ThiS is a small bacterial sulfur-carrier protein that takes part in making thiamine, and here it was the target of an antibody Fv. Both the structures and the effect of every sequence change came from a structure prediction model's view of the interface. Nothing was measured, so whether any of these antibodies really binds is unknown.

Target, ThiS: MVKIIVNGESRELEDEINIVSLMETLGYEKDVGAVAVNMTFVPSAKYEEKMIKEGDEVEILAPVCGG

Starting antibody, heavy and light variable domains: VH: EVQLVESGGGLVQPGGSLRLSCAASGFTLSDYQMHWVRQAPGKGLEWVAYIRANVDRTDYADSVKGRFTISADTSKNTAYLQMNSLRAEDTAVYYCARTEIKLTPDGFTLDWYWGQGTLVTVSS VL: DIQMTQSPSSLSASVGDRVTITCRASQDIDGSLAWYQQKPGKAPKLLIYSADTLQSGVPSRFSGSGSGTDFTLTISSLQPEDFATYYCQQLESLPLTFGQGTKVEIK

Predicted complex (target, then binder):
Amino acid sequence: MVKIIVNGESRELEDEINIVSLMETLGYEKDVGAVAVNMTFVPSAKYEEKMIKEGDEVEILAPVCGG
Amino acid sequence: EVQLVESGGGLVQPGGSLRLSCAASGFTLSDYQMHWVRQAPGKGLEWVAYIRANVDRTDYADSVKGRFTISADTSKNTAYLQMNSLRAEDTAVYYCARTEIKLTPDGFTLDWYWGQGTLVTVSS
Amino acid sequence: DIQMTQSPSSLSASVGDRVTITCRASQDIDGSLAWYQQKPGKAPKLLIYSADTLQSGVPSRFSGSGSGTDFTLTISSLQPEDFATYYCQQLESLPLTFGQGTKVEIK
Repeated sequence: MVKIIVNGESRELEDEINIVSLMETLGYEKDVGAVAVNMTFVPSAKYEEKMIKEGDEVEILAPVCGG
Repeated sequence: EVQLVESGGGLVQPGGSLRLSCAASGFTLSDYQMHWVRQAPGKGLEWVAYIRANVDRTDYADSVKGRFTISADTSKNTAYLQMNSLRAEDTAVYYCARTEIKLTPDGFTLDWYWGQGTLVTVSS
Repeated sequence: DIQMTQSPSSLSASVGDRVTITCRASQDIDGSLAWYQQKPGKAPKLLIYSADTLQSGVPSRFSGSGSGTDFTLTISSLQPEDFATYYCQQLESLPLTFGQGTKVEIK
């Protein structure tokens, strides 16, 4: 189990996942937004390679899918 | 306007205790990461601890784990650093700080708001 | 823990000089690096975040570069008000760690 913060709220994940998978899990559209991890901007080209780990603080600005 | 005012510093003997306060105004403290950063006289900066009170998250530098406790009182909009088992190497100016990030479709900004610092001297 | 090593520890330079300060991380921090300026008796001031992004209100003579483990702060033309100690800080993971600082003195 991995505990993180997303947009100021606690979340638990089964394992470490990349930003693409995180956004899918949380119901965000990944192609039209912006992400920062631990006070650092993450370009969309790096979403697949950036892994989210225990204790990470994530800010996501993106539309919610299926809304 | 954002303002942070530290207080509670002073002279204390080794093994003693002291509680620092960081009174916040212009924002709701529990919505942000609040940090303590210290600087020994003539030395560099050392991150000490942080709290994100809305999610009950805290963490500490290894040098203070088990001796220092960061906390917040949301009704007073104030963060605290309880320092126990103080040592001479804990002598420093202690800064309270808030981080702010803004994420927009076009970019990202980061800012740190700092207090004035409060001096803690641990000496016999 | 990620250790940050700055070089040099101090330097003396004249007004108008180009000044370069380096910072090395003990492991890959991607671009998660900030630079601070601190004058005696004052809290640190954020100059650069995300390795190369200037904070609002910071003069354009300051610039940052680097990625991974090696980072550089450059002052293209040193001014009298740039007399200070400069710190790098990694923001990749807790504990957040600073370099030991570089003191810039004007001759």

Residues are numbered sequentially along each chain, not by an antibody scheme. The site on ThiS combined three kinds of surface. A greasy patch ran through I5, A34, V35, A36, F41, I60 and L61, with M39 exposed on a neighboring loop. Acidic E57 and E59 lay on a strand, and basic K50 and K53 sat to one side. In the starting model, heavy L103 filled the greasy patch and heavy F108 covered M39, T40 and F41. Heavy Q33, Y50, R52 and R57 gathered around E57, while light E92 paired with the two lysines.

The first mutant combined heavy R52G, V55I and L103I, and was predicted to weaken binding greatly, so the starting antibody remained the parent sequence. R52 had formed salt bridges with E57 and E59, V55 had touched I5 and E9, and L103 had reached seven target residues. The mutant had no reliably placed interface to compare. Loss of the R52 charge may have contributed, but the three changes cannot be separated.

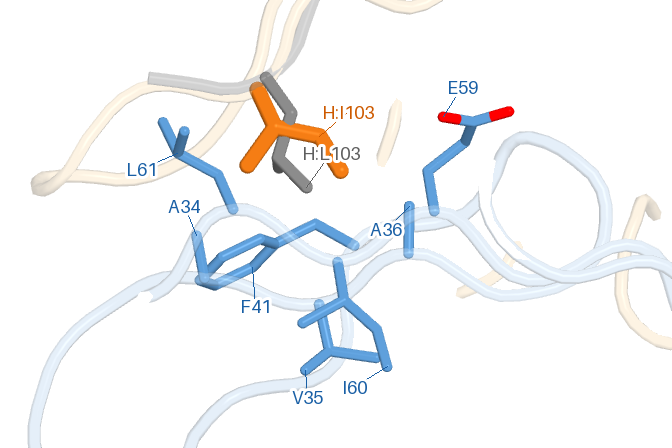
Heavy L103I, with the old side chain in gray, the new one in orange and target residues A34, V35, A36, F41, E59, I60 and L61 in blue. Each close-up shows one of several predicted models, with close polar atoms joined by dashes; the text follows the consensus of the predictions, so the two can differ.

The second mutant carried heavy V55L and light L96I. It too was predicted to weaken binding by a wide margin, and was dropped. V55 had packed against target I5 and E9, while L96 had made only slight contact with M39. Both changes kept a greasy side chain, so the loss may reflect sensitivity to shape, though the model again placed the complex too uncertainly to show how.

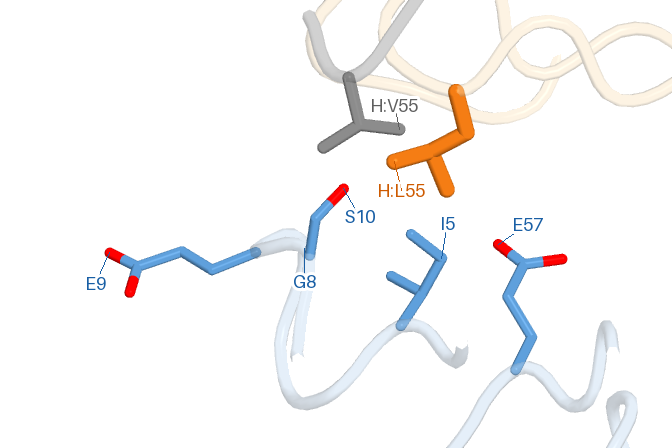
Heavy V55L, shown with target residues I5, G8, E9, S10 and E57.

Next came heavy R52K with light D30S and E92L. Predicted binding weakened, and the parent sequence stayed unchanged. Lysine keeps the positive charge that R52 had offered E57 and E59, but leucine cannot replace the salt bridges from light E92 to K50 and K53. That lost charge is a plausible cause. D30 had no steady contact to lose, and the new pose was too uncertain to settle the matter.

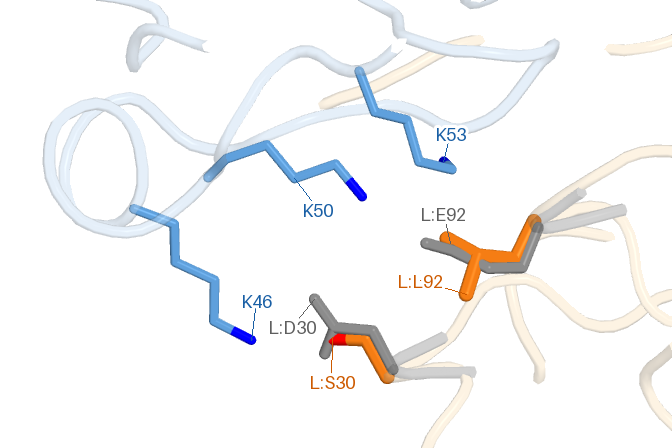
Light E92L and D30S, laid onto the earlier antibody's pose, with target residues K46, K50 and K53.

The fourth mutant paired heavy F108L with light G31E, and was predicted to strengthen binding; it became the new parent sequence. L108 covered the same A36, M39, T40 and F41 that phenylalanine had, so the aromatic ring was apparently not essential. G31 had merely grazed T40, whereas E31 formed a salt bridge with K46. The added pairing of opposite charges probably helped, although the two changes were never tested apart.

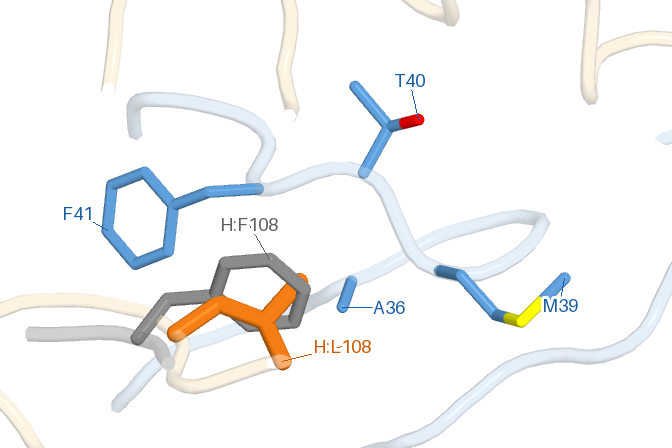
Heavy F108L, shown with target residues A36, M39, T40 and F41.

Heavy R57W and D111N were then joined by light E92N. This mutant was also predicted to bind more strongly, and its three changes were carried forward. R57 had paired with E57 and hydrogen-bonded to the backbone of G55; W57 gave that up and lay against K3, I4, I5 and G55. Light N92 kept its backbone hydrogen bonds to N38 and K53 but lost the salt bridges to K50 and K53. The likeliest gain was the large aromatic surface of W57 against the isoleucines. Residue 111 touched nothing steadily before or after.

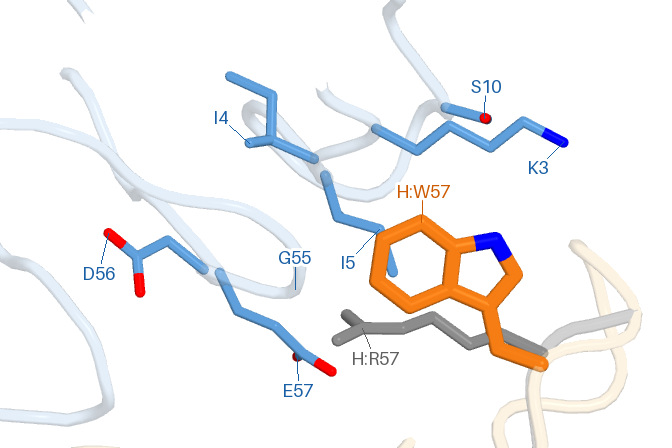
Heavy R57W, shown with target residues K3, I4, I5, S10, G55, D56 and E57.

With heavy T104A and light S93R, binding was predicted to weaken, and the parent sequence was retained. Residue 104 grazed A34, F41 and L61 equally lightly as threonine or alanine. R93, by contrast, now pressed on K53, where two positive charges would be expected to repel. Heavy Y50 also lost its packing on E57, and L108 its contact with A36.

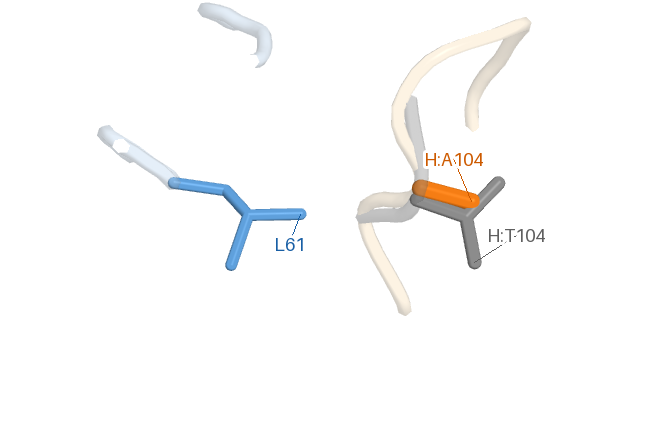
Heavy T104A, shown with target residue L61.

The seventh mutant, heavy R52F plus G107I, was predicted to weaken binding severely and was set aside. R52 had packed on I5 and E57 and formed a salt bridge with E57, which phenylalanine cannot do. G107 had only skimmed F41. Loss of the charge beside an acidic residue is a reasonable suspect, but isoleucine's added bulk at 107 may have mattered too, and the pose was not dependable.

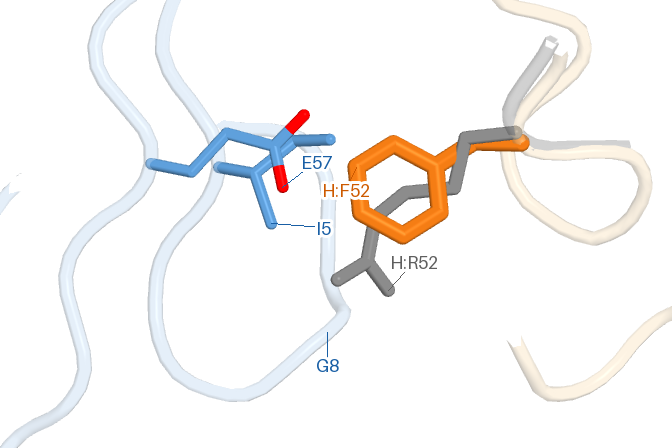
Heavy R52F, laid onto the earlier antibody's pose, with target residues I5, G8 and E57.

Heavy Y50W and P105T made up the following mutant, for which weaker binding was predicted; neither change was kept. Y50 had both packed on E57 and hydrogen-bonded to it, whereas W50 scarcely met it. At 105, proline's contact with L61 gave way to threonine's contact with G33. Light S50 gained a hydrogen bond to the backbone of F41, evidently not enough to compensate. The lost hydrogen bond to E57 may explain the decline.

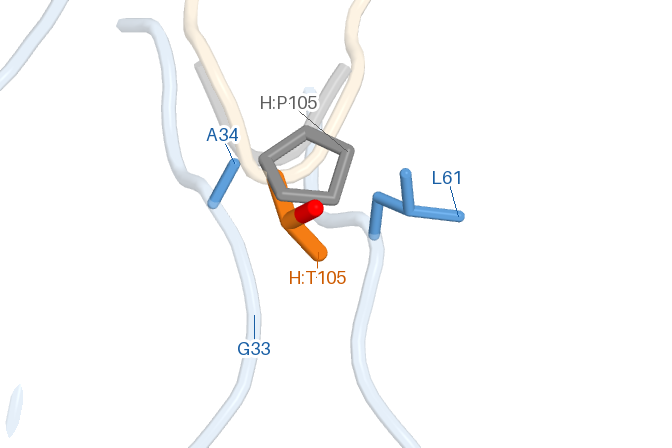
Heavy P105T, shown with target residues G33, A34 and L61.

The ninth mutant changed heavy P105Y and light L94R. Binding was predicted to strengthen, and this antibody became the parent sequence. Y105 kept P105's contact with L61 and added V32 and G33. L94 had made no steady contact, but R94 formed a salt bridge with E57 and a hydrogen bond to the backbone of G55. That new charge pairing is a likely contributor, though the tyrosine changed alongside it. Light S50 also bonded to the backbone of F41 in this model.

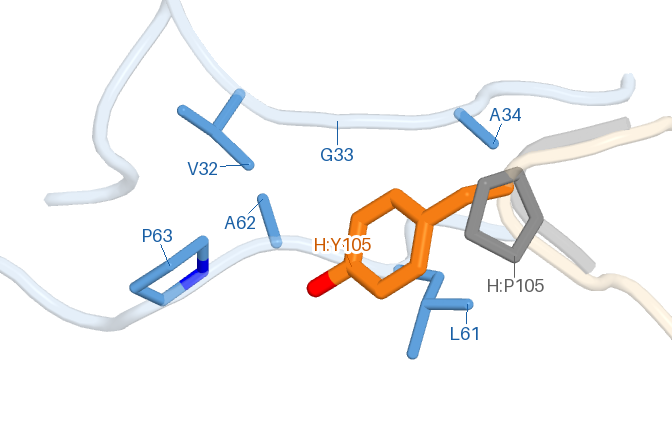
Heavy P105Y, shown with target residues V32, G33, A34, L61, A62 and P63.

Heavy L103R and Y105K, together with light D30I, were predicted to weaken binding drastically, so the parent sequence was unchanged. L103 had packed on A34, V35, F41, E59, I60 and L61; R103 retained only L61. K105 lost all steady contact, and I30 lost the salt bridge that D30 now made with K50. Charge placed against a greasy patch probably did much of the harm, but three useful-looking contacts changed at once.

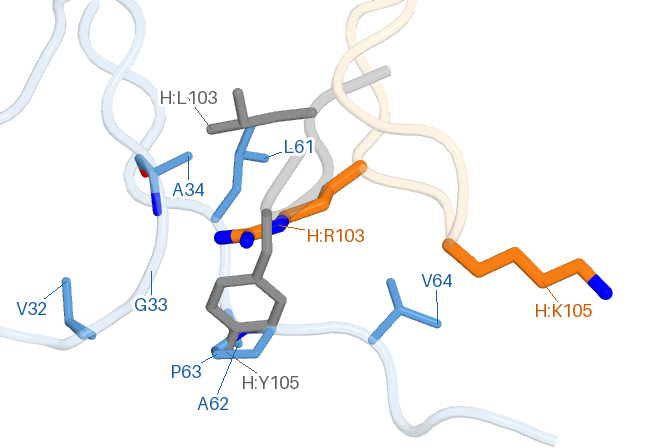
Heavy L103R and Y105K, shown with target residues V32, G33, A34, L61, A62, P63 and V64.

The eleventh mutant had heavy G107A and light D30F and S32Q. It was predicted to bind less well and was not adopted. F30 packed on K50 but could not keep D30's salt bridge, a probable cost. Q32 still packed on T40, but exchanged its hydrogen bond there for ones to K50 and the backbone of V37. A107 grazed F41 much as glycine had.

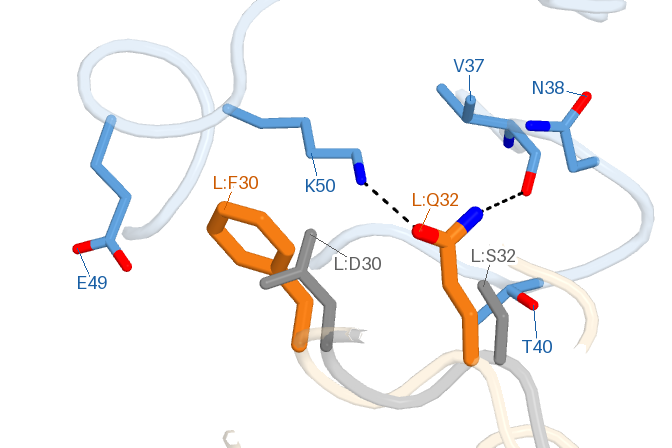
Light S32Q and D30F, shown with target residues V37, N38, T40, E49 and K50.

Heavy Q33R and light S50F followed, and were predicted to weaken binding sharply; both were rejected. R33 gained salt bridges with E57 and E59 while still packing on M39. F50 packed on T40 and F41 but lost serine's hydrogen bond to the F41 backbone. Heavy L108 meanwhile lost A36, M39 and T40. That loss of greasy contact may have outweighed the added charge pairing, whichever change caused it.

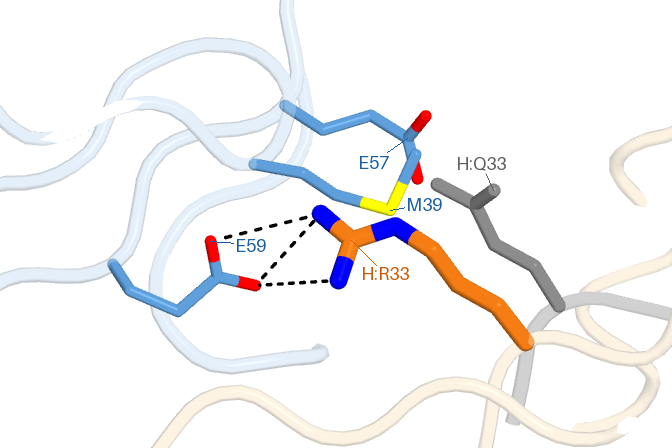
Heavy Q33R, shown with target residues M39, E57 and E59.

Heavy L103A with light L91H was likewise predicted to weaken binding heavily, leaving the parent sequence in place. A103 touched only L61 of the six residues leucine had covered, and its small side chain is the likely reason. H91 held its packing on M39 and added packing and a hydrogen bond to T40, so its contacts gave no obvious cause for the drop.

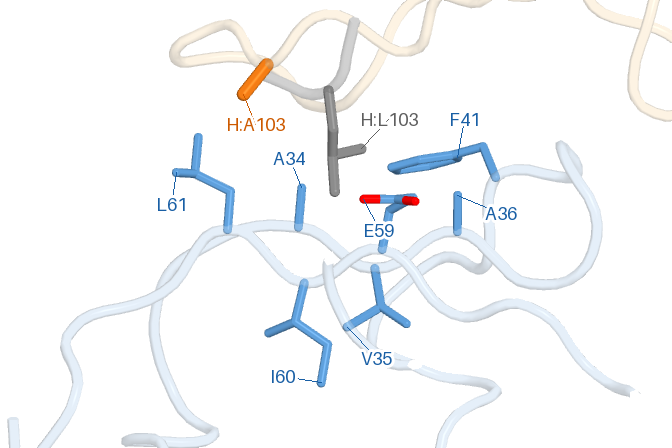
Heavy L103A, shown with target residues A34, V35, A36, F41, E59, I60 and L61.

Heavy Y105I and light S93N had almost no predicted effect on binding, and the parent sequence was kept. I105 touched G33 but not V32 or L61, while L103 regained A36. N93 brushed K53 as lightly as serine had. Another greasy side chain at 105 was apparently tolerable despite its smaller footprint.

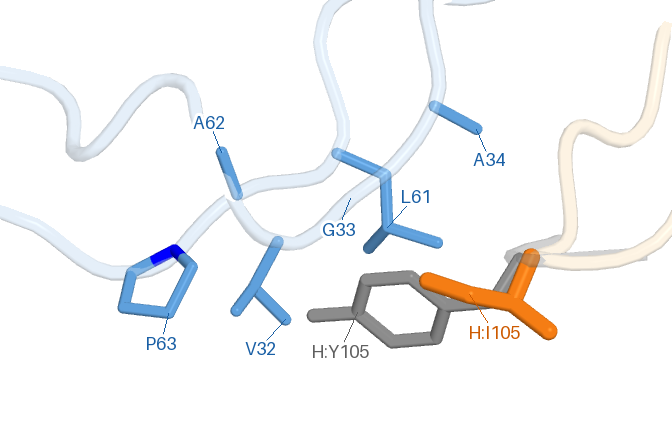
Heavy Y105I, shown with target residues V32, G33, A34, L61, A62 and P63.

Heavy I101L and Y105W also left predicted binding essentially unchanged, and were not taken up. L101 kept M39 but released E59. W105 only grazed A34 and L61, and Q33 lost its packing on E57. The contacts looked poorer without a matching predicted penalty, which they do not explain.

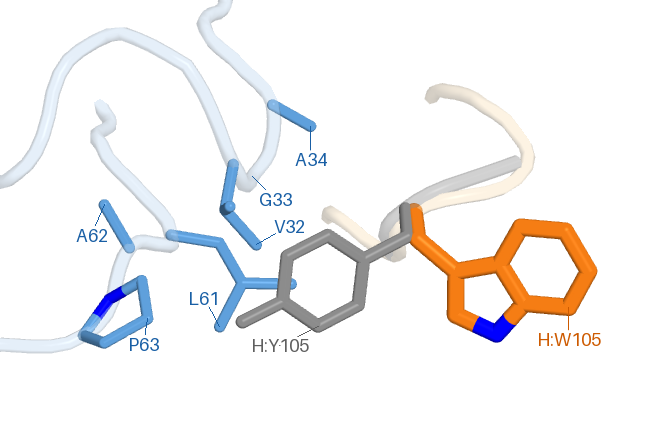
Heavy Y105W, shown with target residues V32, G33, A34, L61, A62 and P63.

The sixteenth mutant carried heavy L103V and light S32G and L91W. Much weaker binding was predicted, and the parent sequence stood. V103 kept most of the patch and met A36, but lost L61. G32 bonded to T40 through its backbone and no longer packed there, while W91 still covered M39. The shorter valine may have filled the patch less well, but the light-chain changes could share the blame.

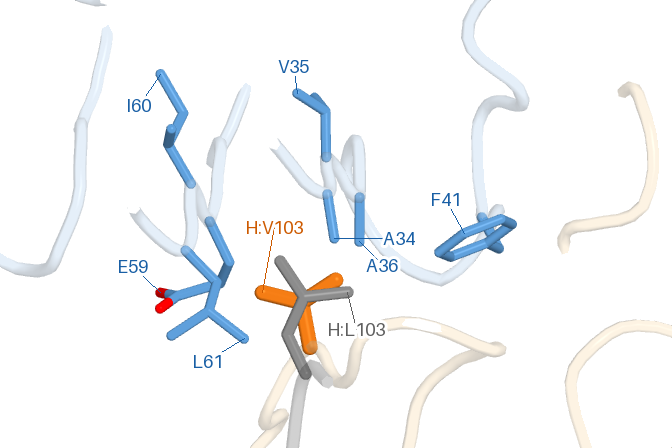
Heavy L103V, shown with target residues A34, V35, A36, F41, E59, I60 and L61.

The overall best was therefore the ninth mutant, predicted to bind far more strongly than the starting antibody. It carried heavy R57W, P105Y, F108L and D111N, and light G31E, E92N and L94R.

Best antibody, heavy and light variable domains: VH: EVQLVESGGGLVQPGGSLRLSCAASGFTLSDYQMHWVRQAPGKGLEWVAYIRANVDWTDYADSVKGRFTISADTSKNTAYLQMNSLRAEDTAVYYCARTEIKLTYDGLTLNWYWGQGTLVTVSS VL: DIQMTQSPSSLSASVGDRVTITCRASQDIDESLAWYQQKPGKAPKLLIYSADTLQSGVPSRFSGSGSGTDFTLTISSLQPEDFATYYCQQLNSRPLTFGQGTKVEIK

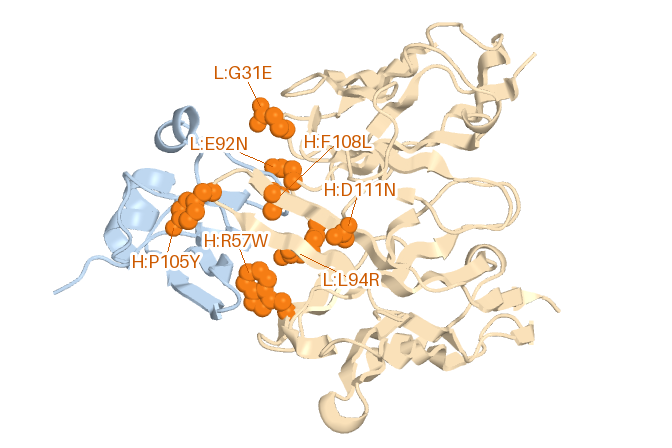
The whole final complex, with ThiS in pale blue, the antibody in pale orange and the side chains that differ from the start as orange spheres.

For this face of ThiS, the predictions favored a greasy core ringed by well-placed charges. Heavy 103 was best left as leucine over A34, V35, F41, I60 and L61: isoleucine, valine, alanine and arginine all came with large predicted losses, though always beside other changes. Heavy 108 needed a greasy side chain but not an aromatic one, and heavy 57 suited tryptophan against I4 and I5. Heavy 105 accepted tyrosine, isoleucine or tryptophan about equally, while lysine and threonine appeared only in weaker mutants.

Around E57 and E59, the predictions favored keeping heavy R52 and Y50, with light R94 adding a further positive charge. Extra charge was no guarantee, since heavy Q33R came with a large loss. Toward the lysines, acidic light D30 and E31 suited K50 and K46. Light 92 managed as asparagine, which kept its backbone bonds, but leucine there appeared in a weaker mutant. The predictions advised against a positive charge at light 93, near K53, and gave no support for changing heavy V55 or enlarging heavy G107. Most of these changes were tested in company, so each lesson is a lead to test singly, not a settled rule.